# Side-chain changes in a nanobody modelled against a bacterial metallo-beta-lactamase domain protein

The starting design was a 116-residue nanobody (VHH) that sat across helices and loops of its target, a bacterial metallo-beta-lactamase domain-containing protein. All structures and outcomes described here were computed, and none rests on a binding measurement.

Target sequence: MMTGPGTNTYVLGDRELAVVDPGPDLAAHTDAIMQALSGKPLKWIFVTHTHGDHSPGTQALQALTGASVIGFAPPPDALYQDATFKPDRLFRDGEQIACDGFSMRLIHTPGHVSNHVCFLLEDDALLFTGDHILQGTTPVILPPDGDMRDYLASLAQLQTLSLKALAPGHGDIMHEPEQMITTLIRHRQRREQKIVTALQDLGPAALDVLVTQAYDDVAAHLIPWAKKTLLAHLIKLVRDGRASAEGSLTDEATLWSLSPEPLAGNRS

Starting nanobody: QLQLVESGGGLVQAGGSMRLSCAASGTFGDPEMGWHRQAPGKQRELVAKILGTDPYYDDSVKGRFTISRDNTKNTVYLQMNSLKVEDTAVYYCAASFGLIRGPDYWGQGTQVTVSS

Predicted structure:
Amino acid sequence: MMTGPGTNTYVLGDRELAVVDPGPDLAAHTDAIMQALSGKPLKWIFVTHTHGDHSPGTQALQALTGASVIGFAPPPDALYQDATFKPDRLFRDGEQIACDGFSMRLIHTPGHVSNHVCFLLEDDALLFTGDHILQGTTPVILPPDGDMRDYLASLAQLQTLSLKALAPGHGDIMHEPEQMITTLIRHRQRREQKIVTALQDLGPAALDVLVTQAYDDVAAHLIPWAKKTLLAHLIKLVRDGRASAEGSLTDEATLWSLSPEPLAGNRS
Amino acid sequence: QLQLVESGGGLVQAGGSMRLSCAASGTFGDPEMGWHRQAPGKQRELVAKILGTDPYYDDSVKGRFTISRDNTKNTVYLQMNSLKVEDTAVYYCAASFGLIRGPDYWGQGTQVTVSS
Repeated sequence: MMTGPGTNTYVLGDRELAVVDPGPDLAAHTDAIMQALSGKPLKWIFVTHTHGDHSPGTQALQALTGASVIGFAPPPDALYQDATFKPDRLFRDGEQIACDGFSMRLIHTPGHVSNHVCFLLEDDALLFTGDHILQGTTPVILPPDGDMRDYLASLAQLQTLSLKALAPGHGDIMHEPEQMITTLIRHRQRREQKIVTALQDLGPAALDVLVTQAYDDVAAHLIPWAKKTLLAHLIKLVRDGRASAEGSLTDEATLWSLSPEPLAGNRS
Repeated sequence: QLQLVESGGGLVQAGGSMRLSCAASGTFGDPEMGWHRQAPGKQRELVAKILGTDPYYDDSVKGRFTISRDNTKNTVYLQMNSLKVEDTAVYYCAASFGLIRGPDYWGQGTQVTVSS
């Protein structure tokens, strides 16, 4: 069940209900969730991650319902995370939460943010993907907390699951999960190859120079976001031993270059 | 609770200047911040937006308007110079956390009226 435009909130269950991603702290969105509950008790709030469009409604919804809050806390000092989010306890990757007539498994999927978790509705083989997998777009990877290497590794781990559908944080339910995951991996790899080519042609160079070639197919108003994704790929290339940086990895003036020789282990 | 509160609107003569401010309450991230406007009988349109220190301007305001932000105050400014009667609109502050989704949060708007 979906409630609200923009950010998807899912309502699950029959007698005792669960919610996935309560969304922004907006009265209209909270009211829509309460209406969808139809007077039934809400017992579980699952939160995929703590960006401002997914978690901030948690506190208001918990106050109204008394529901347990499940998810991973944001890292200390995270500038981009909802500081109001407090899960009821420490949860672990792989942990299973028994609900009323269904079970949810937590799958730690860092990438978009470091504390991202997908929830597997086991019996339906339905994965709630938050912002790890989206319909019709790729998620923002915002360094330093977002990490492209982690993102791709998390996607590869999800390929090992037998899934029937993906329920994203934005957009419609996707019914071809294997094809979607493969497409996302391929798109990121193709972008990364364009970035390697830009480093070859233009390096040593800063983000502002590299983005002109690596993202020459992106509308001008989206270039600031493309620069964030470019940085995420450059950080991954450094971690892979395929690139080097002269300066801070987060400074826009930093010059990036292809590495003259691959470091040991960069094939991983 | 993220809230966006605009200020600085009002009446100004054509050719004049005005500065709008948008204060964000809440401390969850560094979203793309922007200004949109809606003239009477028209659809809301993007004026300017900024991600970090990277601005983008609609062609109709380029060279006349400047968007900036003060991270220590969680405040975004729109400096409007060389104002035209066509700039008359309600100006809305907006915050976006996604690349393509558009704004997730909106302010209540502030009226800017440019008289001839």

Residues are numbered sequentially along each chain, not by an antibody scheme. The binder's second complementarity-determining region (CDR2) lay along a helical stretch of the target, from Ala220 to Lys228. Target Trp225, within that stretch, was met by binder Glu32 from CDR1, Leu51 from CDR2 and Leu99 from CDR3. Other CDR3 residues faced the target's loops, where binder Arg101 formed a salt bridge with target Asp53 and binder Tyr105 rested against target Pro24 and Leu26. The binder's N-terminal Gln1 reached target Asp25.

Each round tested a variant of the incumbent, the best design up to that point, and was ranked against it.

## 1. p.Glu32Leu

The CDR1 change p.Glu32Leu was predicted to weaken binding and was not kept. Binder Glu32 had lain against target Trp225 and hydrogen-bonded to it, whereas the leucine variant could not be placed reliably on the target. A carboxylate can accept a hydrogen bond from the indole NH and leucine cannot, which suggested that hydrophobic contact alone was insufficient here.

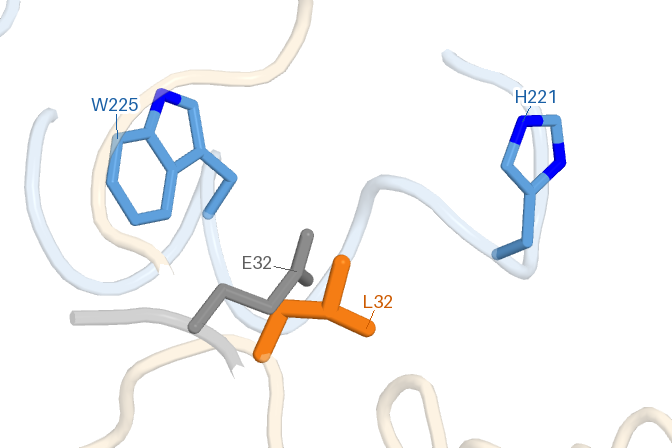
The p.Glu32Leu site beside target His221 and Trp225, with the old side chain in gray, the new one in orange and target residues in blue. In every panel, a dashed line is a polar contact in that particular model; the text counts only contacts that most of the models share.

## 2. p.Leu51Gln/p.Ile100His

The pair p.Leu51Gln/p.Ile100His ranked lower than the incumbent. In CDR2, Leu51 had nestled among target Pro224, Trp225 and Lys228, while Ile100 in CDR3 only grazed target Thr137. The variant had no dependable binding geometry. Putting a polar amide against largely nonpolar surfaces was a plausible cause, although the histidine's share could not be separated.

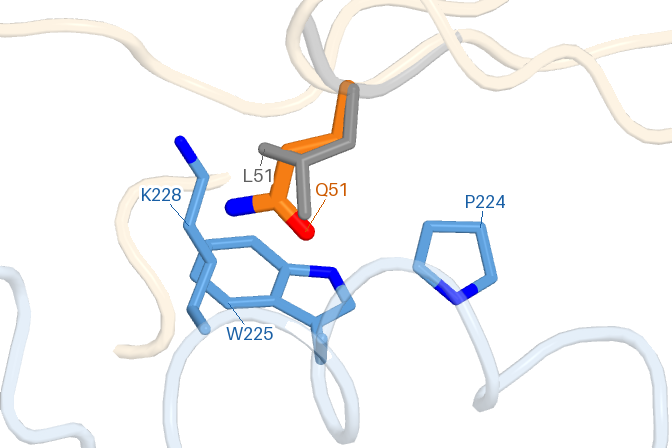
The p.Leu51Gln change with target Pro224, Trp225 and Lys228, the variant overlaid on the earlier design's pose.

## 3. p.Phe28Gly/p.Leu51Phe

A predicted loss followed p.Phe28Gly/p.Leu51Phe, and the starting design stayed in place. Phe28 in CDR1 had made only marginal contact with target Gln81, and the variant's position on the target was uncertain. Phenylalanine kept binder position 51 hydrophobic but may have been too bulky for the space beside target Pro224 and Trp225. Glycine could also have loosened CDR1.

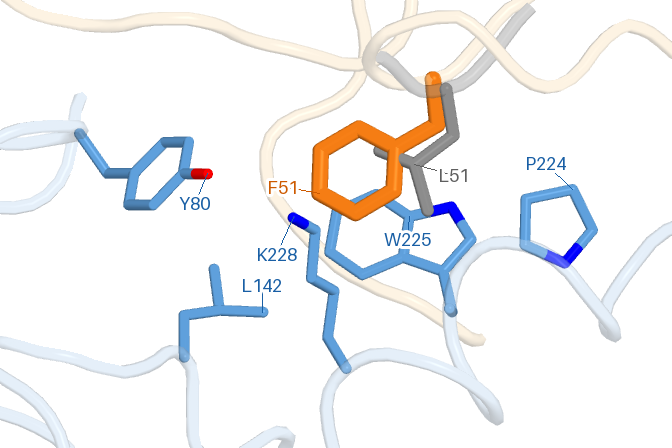
The p.Leu51Phe change among target Tyr80, Leu142, Pro224, Trp225 and Lys228.

## 4. p.Leu99Pro

With p.Leu99Pro in CDR3, the design ranked higher and became the incumbent. Leucine had contacted target Trp225; proline retained that contact and also met target Val140. Its compact ring probably fitted well between these nonpolar side chains, and its restricted backbone may have helped hold the loop in a suitable shape.

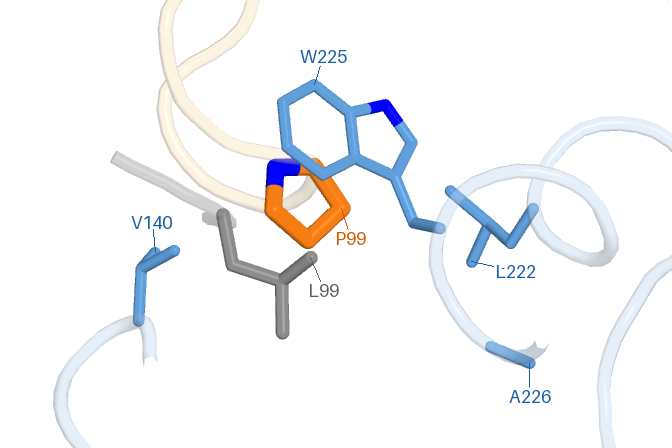
The p.Leu99Pro change with target Val140, Leu222, Trp225 and Ala226.

## 5. p.Pro99Val

At the same position, p.Pro99Val ranked worse, so proline was retained. Valine still touched target Trp225 but exchanged Val140 for Leu222. Elsewhere, binder Arg101 gained a hydrogen bond to the backbone of target Pro5 and a contact with Gly6, without offsetting the loss. Both leucine and valine had now ranked below proline, implying that the Val140 contact or the backbone constraint mattered more than hydrophobicity alone.

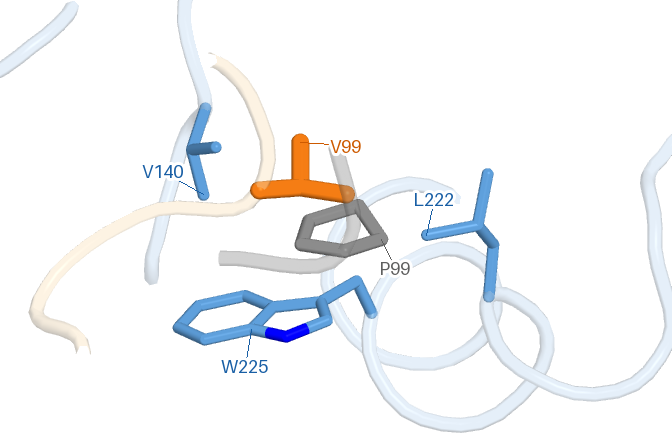
The p.Pro99Val change with target Val140, Leu222 and Trp225.

## 6. p.Tyr56His

The single CDR2 change p.Tyr56His produced a large predicted loss. Binder Tyr56 had rested on target Ala220 and His221, and with histidine no well-defined complex emerged. Histidine is aromatic too, but smaller and more polar, so this end of the helical stretch appeared to need the broader tyrosine ring.

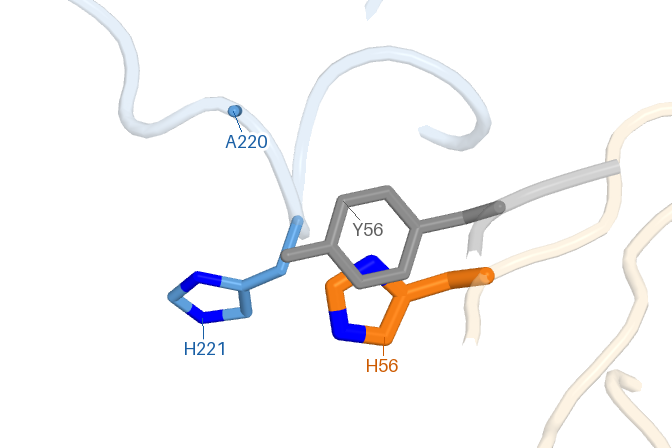
The p.Tyr56His change beside target Ala220 and His221.

## 7. p.Pro99Phe/p.Asp104Leu

The CDR3 variant p.Pro99Phe/p.Asp104Leu was expected to be a much weaker binder and was set aside. It gave up the proline lying against target Val140 and Trp225, along with an aspartate that had no persistent target contact in the incumbent. Its own placement was unresolved. Phenylalanine may have crowded the proline's site, but an effect of leucine on the loop was also possible.

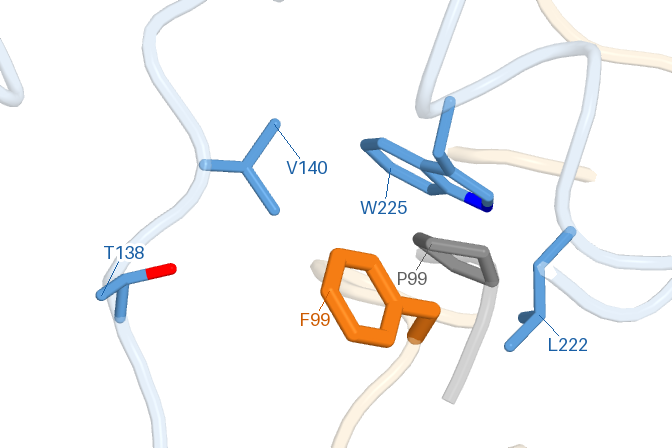
The p.Pro99Phe change with target Thr138, Val140, Leu222 and Trp225.

## 8. p.Ser96Tyr

The ranking was essentially unchanged by p.Ser96Tyr, which was not carried forward. At this CDR3 position, serine and tyrosine alike merely brushed target Trp225. The larger side chain seemed to be accommodated without adding useful contact.

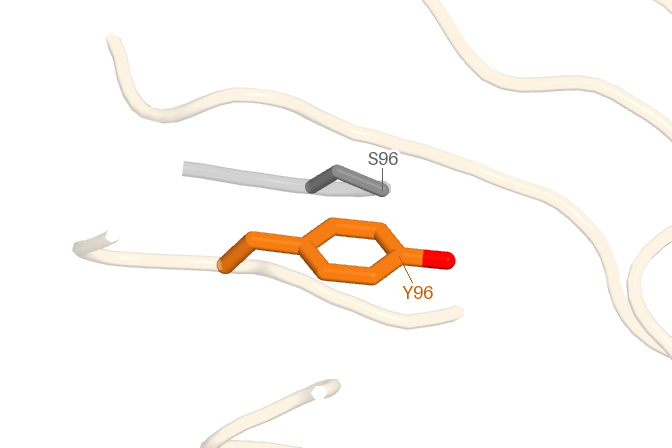
The p.Ser96Tyr change, with no target residue near enough to be drawn.

## 9. p.Gly98Tyr

Introducing p.Gly98Tyr into CDR3 was predicted to weaken binding, and the incumbent stood. Glycine had scarcely reached target Val140 and Trp225. Tyrosine extended to target Asp53, Asp131 and His170 and hydrogen-bonded to Asp131, while binder Arg101 gained a hydrogen bond to the backbone of target Gly6.

These added contacts did not explain the loss. Burying charged target groups under a large ring, or straining the loop, may have cost more than the contacts returned.

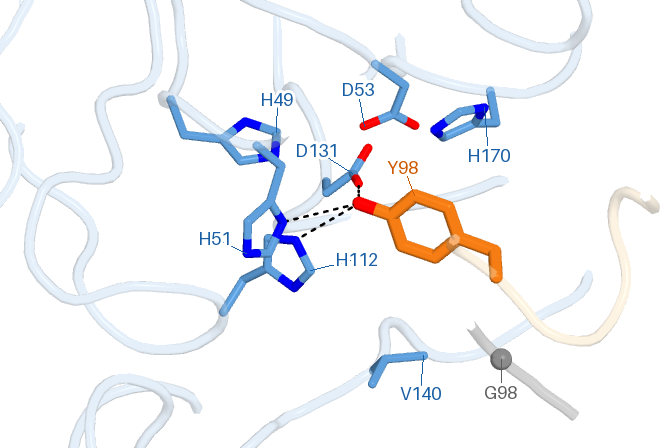
The p.Gly98Tyr change among target residues including His51, Asp53, Asp131 and His170.

## 10. p.Pro31Ala/p.Gly98Tyr

The combination p.Pro31Ala/p.Gly98Tyr ranked far below the incumbent. Pro31 in CDR1 had lacked a stable target contact, and the variant yielded no trustworthy arrangement to inspect. Because the loss exceeded that from the tyrosine alone, the proline may have helped shape CDR1, although alanine was never tested by itself.

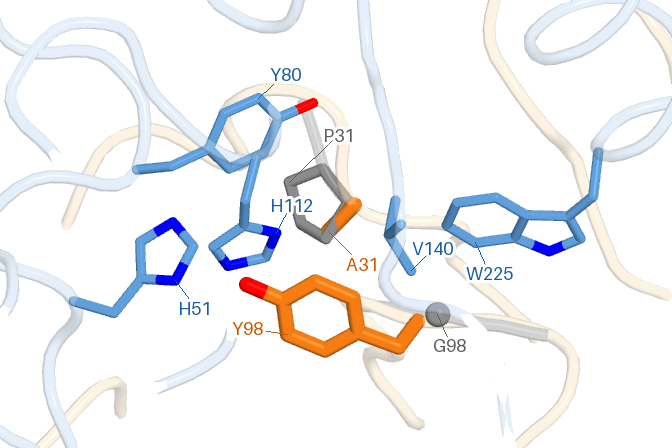
The p.Pro31Ala/p.Gly98Tyr variant overlaid on the earlier design's pose, with target His51, Tyr80, His112, Val140 and Trp225.

## 11. p.Phe28Met

Neither a gain nor a loss was predicted for p.Phe28Met, and phenylalanine stayed. A glancing contact with target Gln81 gave way to an equally light one with target Leu79. In this incumbent, the CDR1 position appeared peripheral enough to accept either hydrophobic side chain.

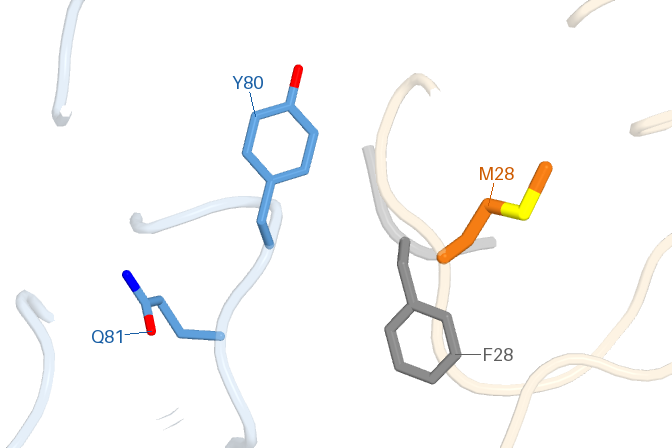
The p.Phe28Met change near target Tyr80 and Gln81.

## 12. p.Thr53Asp

The CDR2 change p.Thr53Asp ranked about level with the incumbent and was not adopted. Binder Thr53 had only skimmed target Glu252, and the aspartate found no consistent partner. The added negative charge presumably lay too far from the target to matter much.

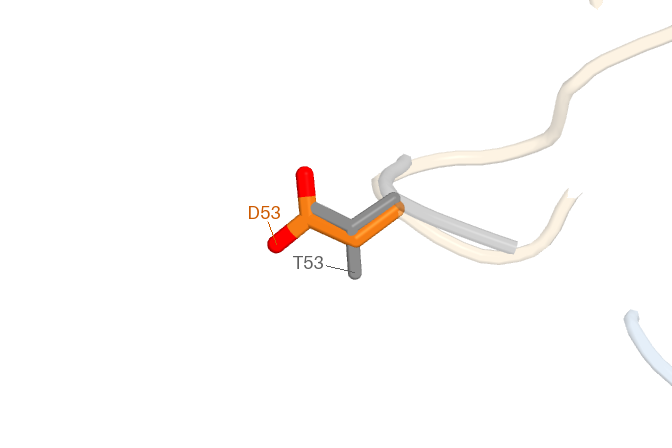
The p.Thr53Asp change, with the old binder overlaid on the new pose and no target residue close enough to show.

## 13. p.Asp54Val/p.Asp104Ile

Together, p.Asp54Val/p.Asp104Ile were predicted to weaken binding greatly. Asp54 in CDR2 had formed a salt bridge with target Lys227 and touched Pro224, while binder Asp104 had no regular partner on the target. The variant could not be positioned with confidence. Valine cannot pair with lysine's charge, which offered one explanation, but the simultaneous CDR3 change prevented a firm attribution.

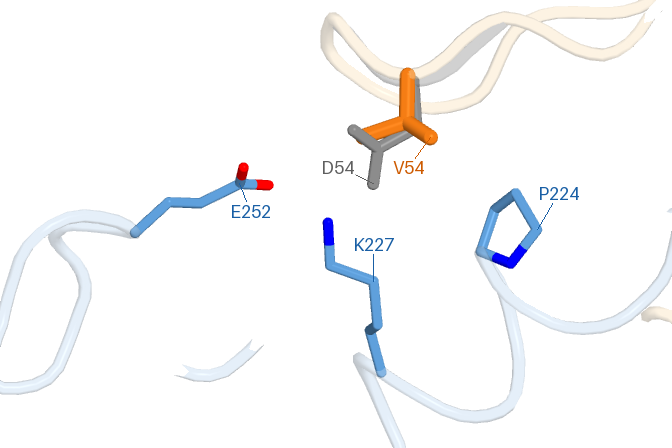
The p.Asp54Val change with target Pro224, Lys227 and Glu252, the variant overlaid on the earlier design's pose.

## 14. p.Gly52Asp/p.Gly98Asn

A predicted gain came from p.Gly52Asp/p.Gly98Asn, and both changes joined Pro99 in the incumbent. Neither glycine had engaged the target appreciably. In CDR2, the new Asp52 formed a salt bridge with target Lys228 and a hydrogen bond with target Tyr80. In CDR3, Asn98 hydrogen-bonded to target Asp53.

Acidic binder residues now faced both Lys227 and Lys228 of the target, and a small amide may have suited the polar surroundings of binder position 98 better than tyrosine had. Neither change was tested alone, so the credit could not be assigned.

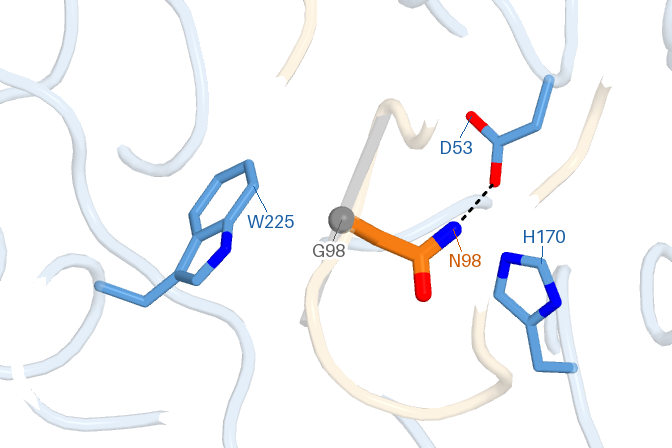
The p.Gly98Asn change with target Asp53, His170 and Trp225, the old binder overlaid on the new pose.

## 15. p.Tyr56Thr/p.Asp104Gly

The variant p.Tyr56Thr/p.Asp104Gly ranked far worse and was dropped. It removed the CDR2 ring that covered target Ala220 and His221, as well as binder Asp104, which in this incumbent touched the like-charged target Asp53. No reliable complex was obtained. Any relief of charge repulsion was apparently outweighed. The result agreed with round 6 in suggesting a need for a large ring at position 56, though glycine may also have made CDR3 too flexible.

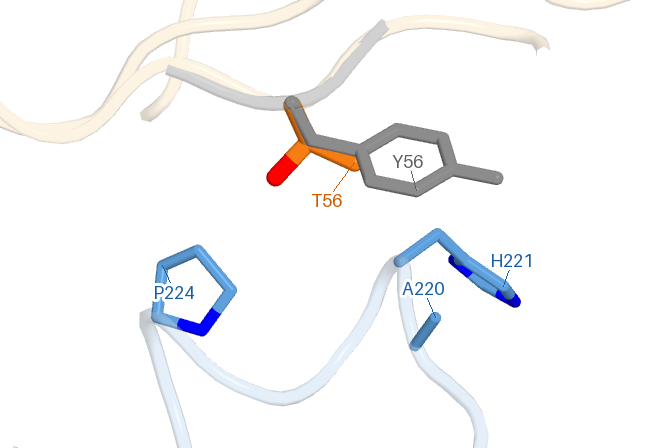
The p.Tyr56Thr change with target Ala220, His221 and Pro224, the variant overlaid on the earlier design's pose.

## 16. p.Asp30Phe

In CDR1, p.Asp30Phe was predicted to strengthen binding substantially and was kept. Local contacts did little to explain this: aspartate had lightly touched target Leu79 and Tyr80, and phenylalanine only grazed Tyr80.

Other differences appeared at the binder's N-terminus. Gln1 lost its backbone hydrogen bond to target Asp25 but gained contact with target Leu26, and binder Leu2 settled against Asp25 with a hydrogen bond between their backbones. Replacing a charge with an aromatic ring may therefore have acted indirectly, by altering how CDR1 and the nearby framework sat.

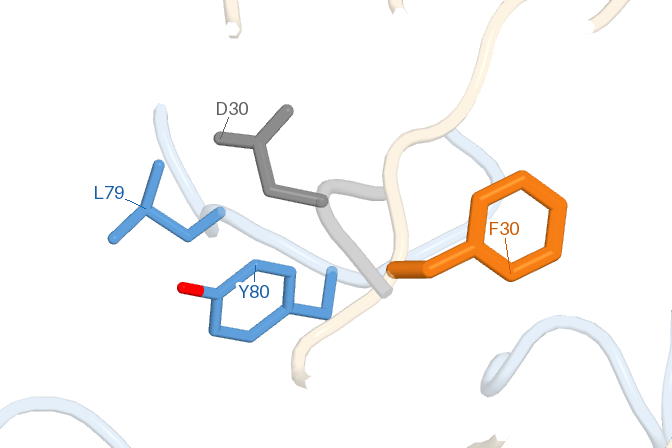
The p.Asp30Phe change beside target Leu79 and Tyr80.

## The highest-ranked design and the target's preferences

The best design of the series carried p.Asp30Phe/p.Gly52Asp/p.Gly98Asn/p.Leu99Pro. It ranked far higher than the start, and its interface was predicted with confidence.

Final nanobody: QLQLVESGGGLVQAGGSMRLSCAASGTFGFPEMGWHRQAPGKQRELVAKILDTDPYYDDSVKGRFTISRDNTKNTVYLQMNSLKVEDTAVYYCAASFNPIRGPDYWGQGTQVTVSS

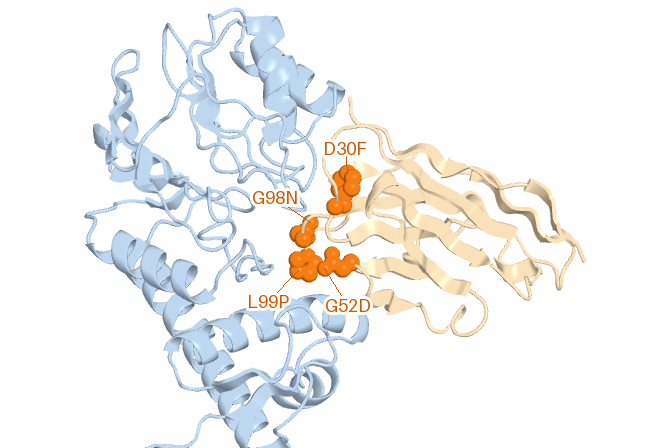
The whole final complex, with the target in pale blue, the binder in pale orange and the side chains that differ from the start as orange spheres.

Along the target's helical stretch, the predictions favored closely fitted side chains with polar partners nearby. Target Trp225 was best served by a hydrogen-bonding glutamate at binder position 32, a medium-sized aliphatic leucine at 51 and a proline at 99 that also reached target Val140. Binder Tyr56 covered target Ala220 and His221, and binder Lys49, never varied, hydrogen-bonded to that histidine. Aspartates at binder positions 52 and 54 complemented target Lys228 and Lys227, respectively.

On the target's loops, the favored design kept binder Arg101 against target Asp53 and His170, with aromatic contacts from binder Phe97 and Tyr105, although none of these was varied. Phenylalanine was strongly preferred to aspartate at binder position 30 despite little direct contact. In the final model, binder Phe28 lay against target Gly52, Pro56 and Asp82, and binder Pro31 against target Tyr80, Leu142 and Trp225. Binder Asn98 was no longer among the main contacts, leaving its contribution uncertain.

The predictions disfavored leucine at binder position 32, smaller side chains at 56, tyrosine at 98 and the tested alternatives to proline at 99. On the weaker evidence of paired changes, they also disfavored a polar or bulkier residue at 51 and removal of the aspartates at 54 and 104. Overall, they favored matching size and charge around target Trp225 and its neighboring lysines over simply adding bulk or contacts.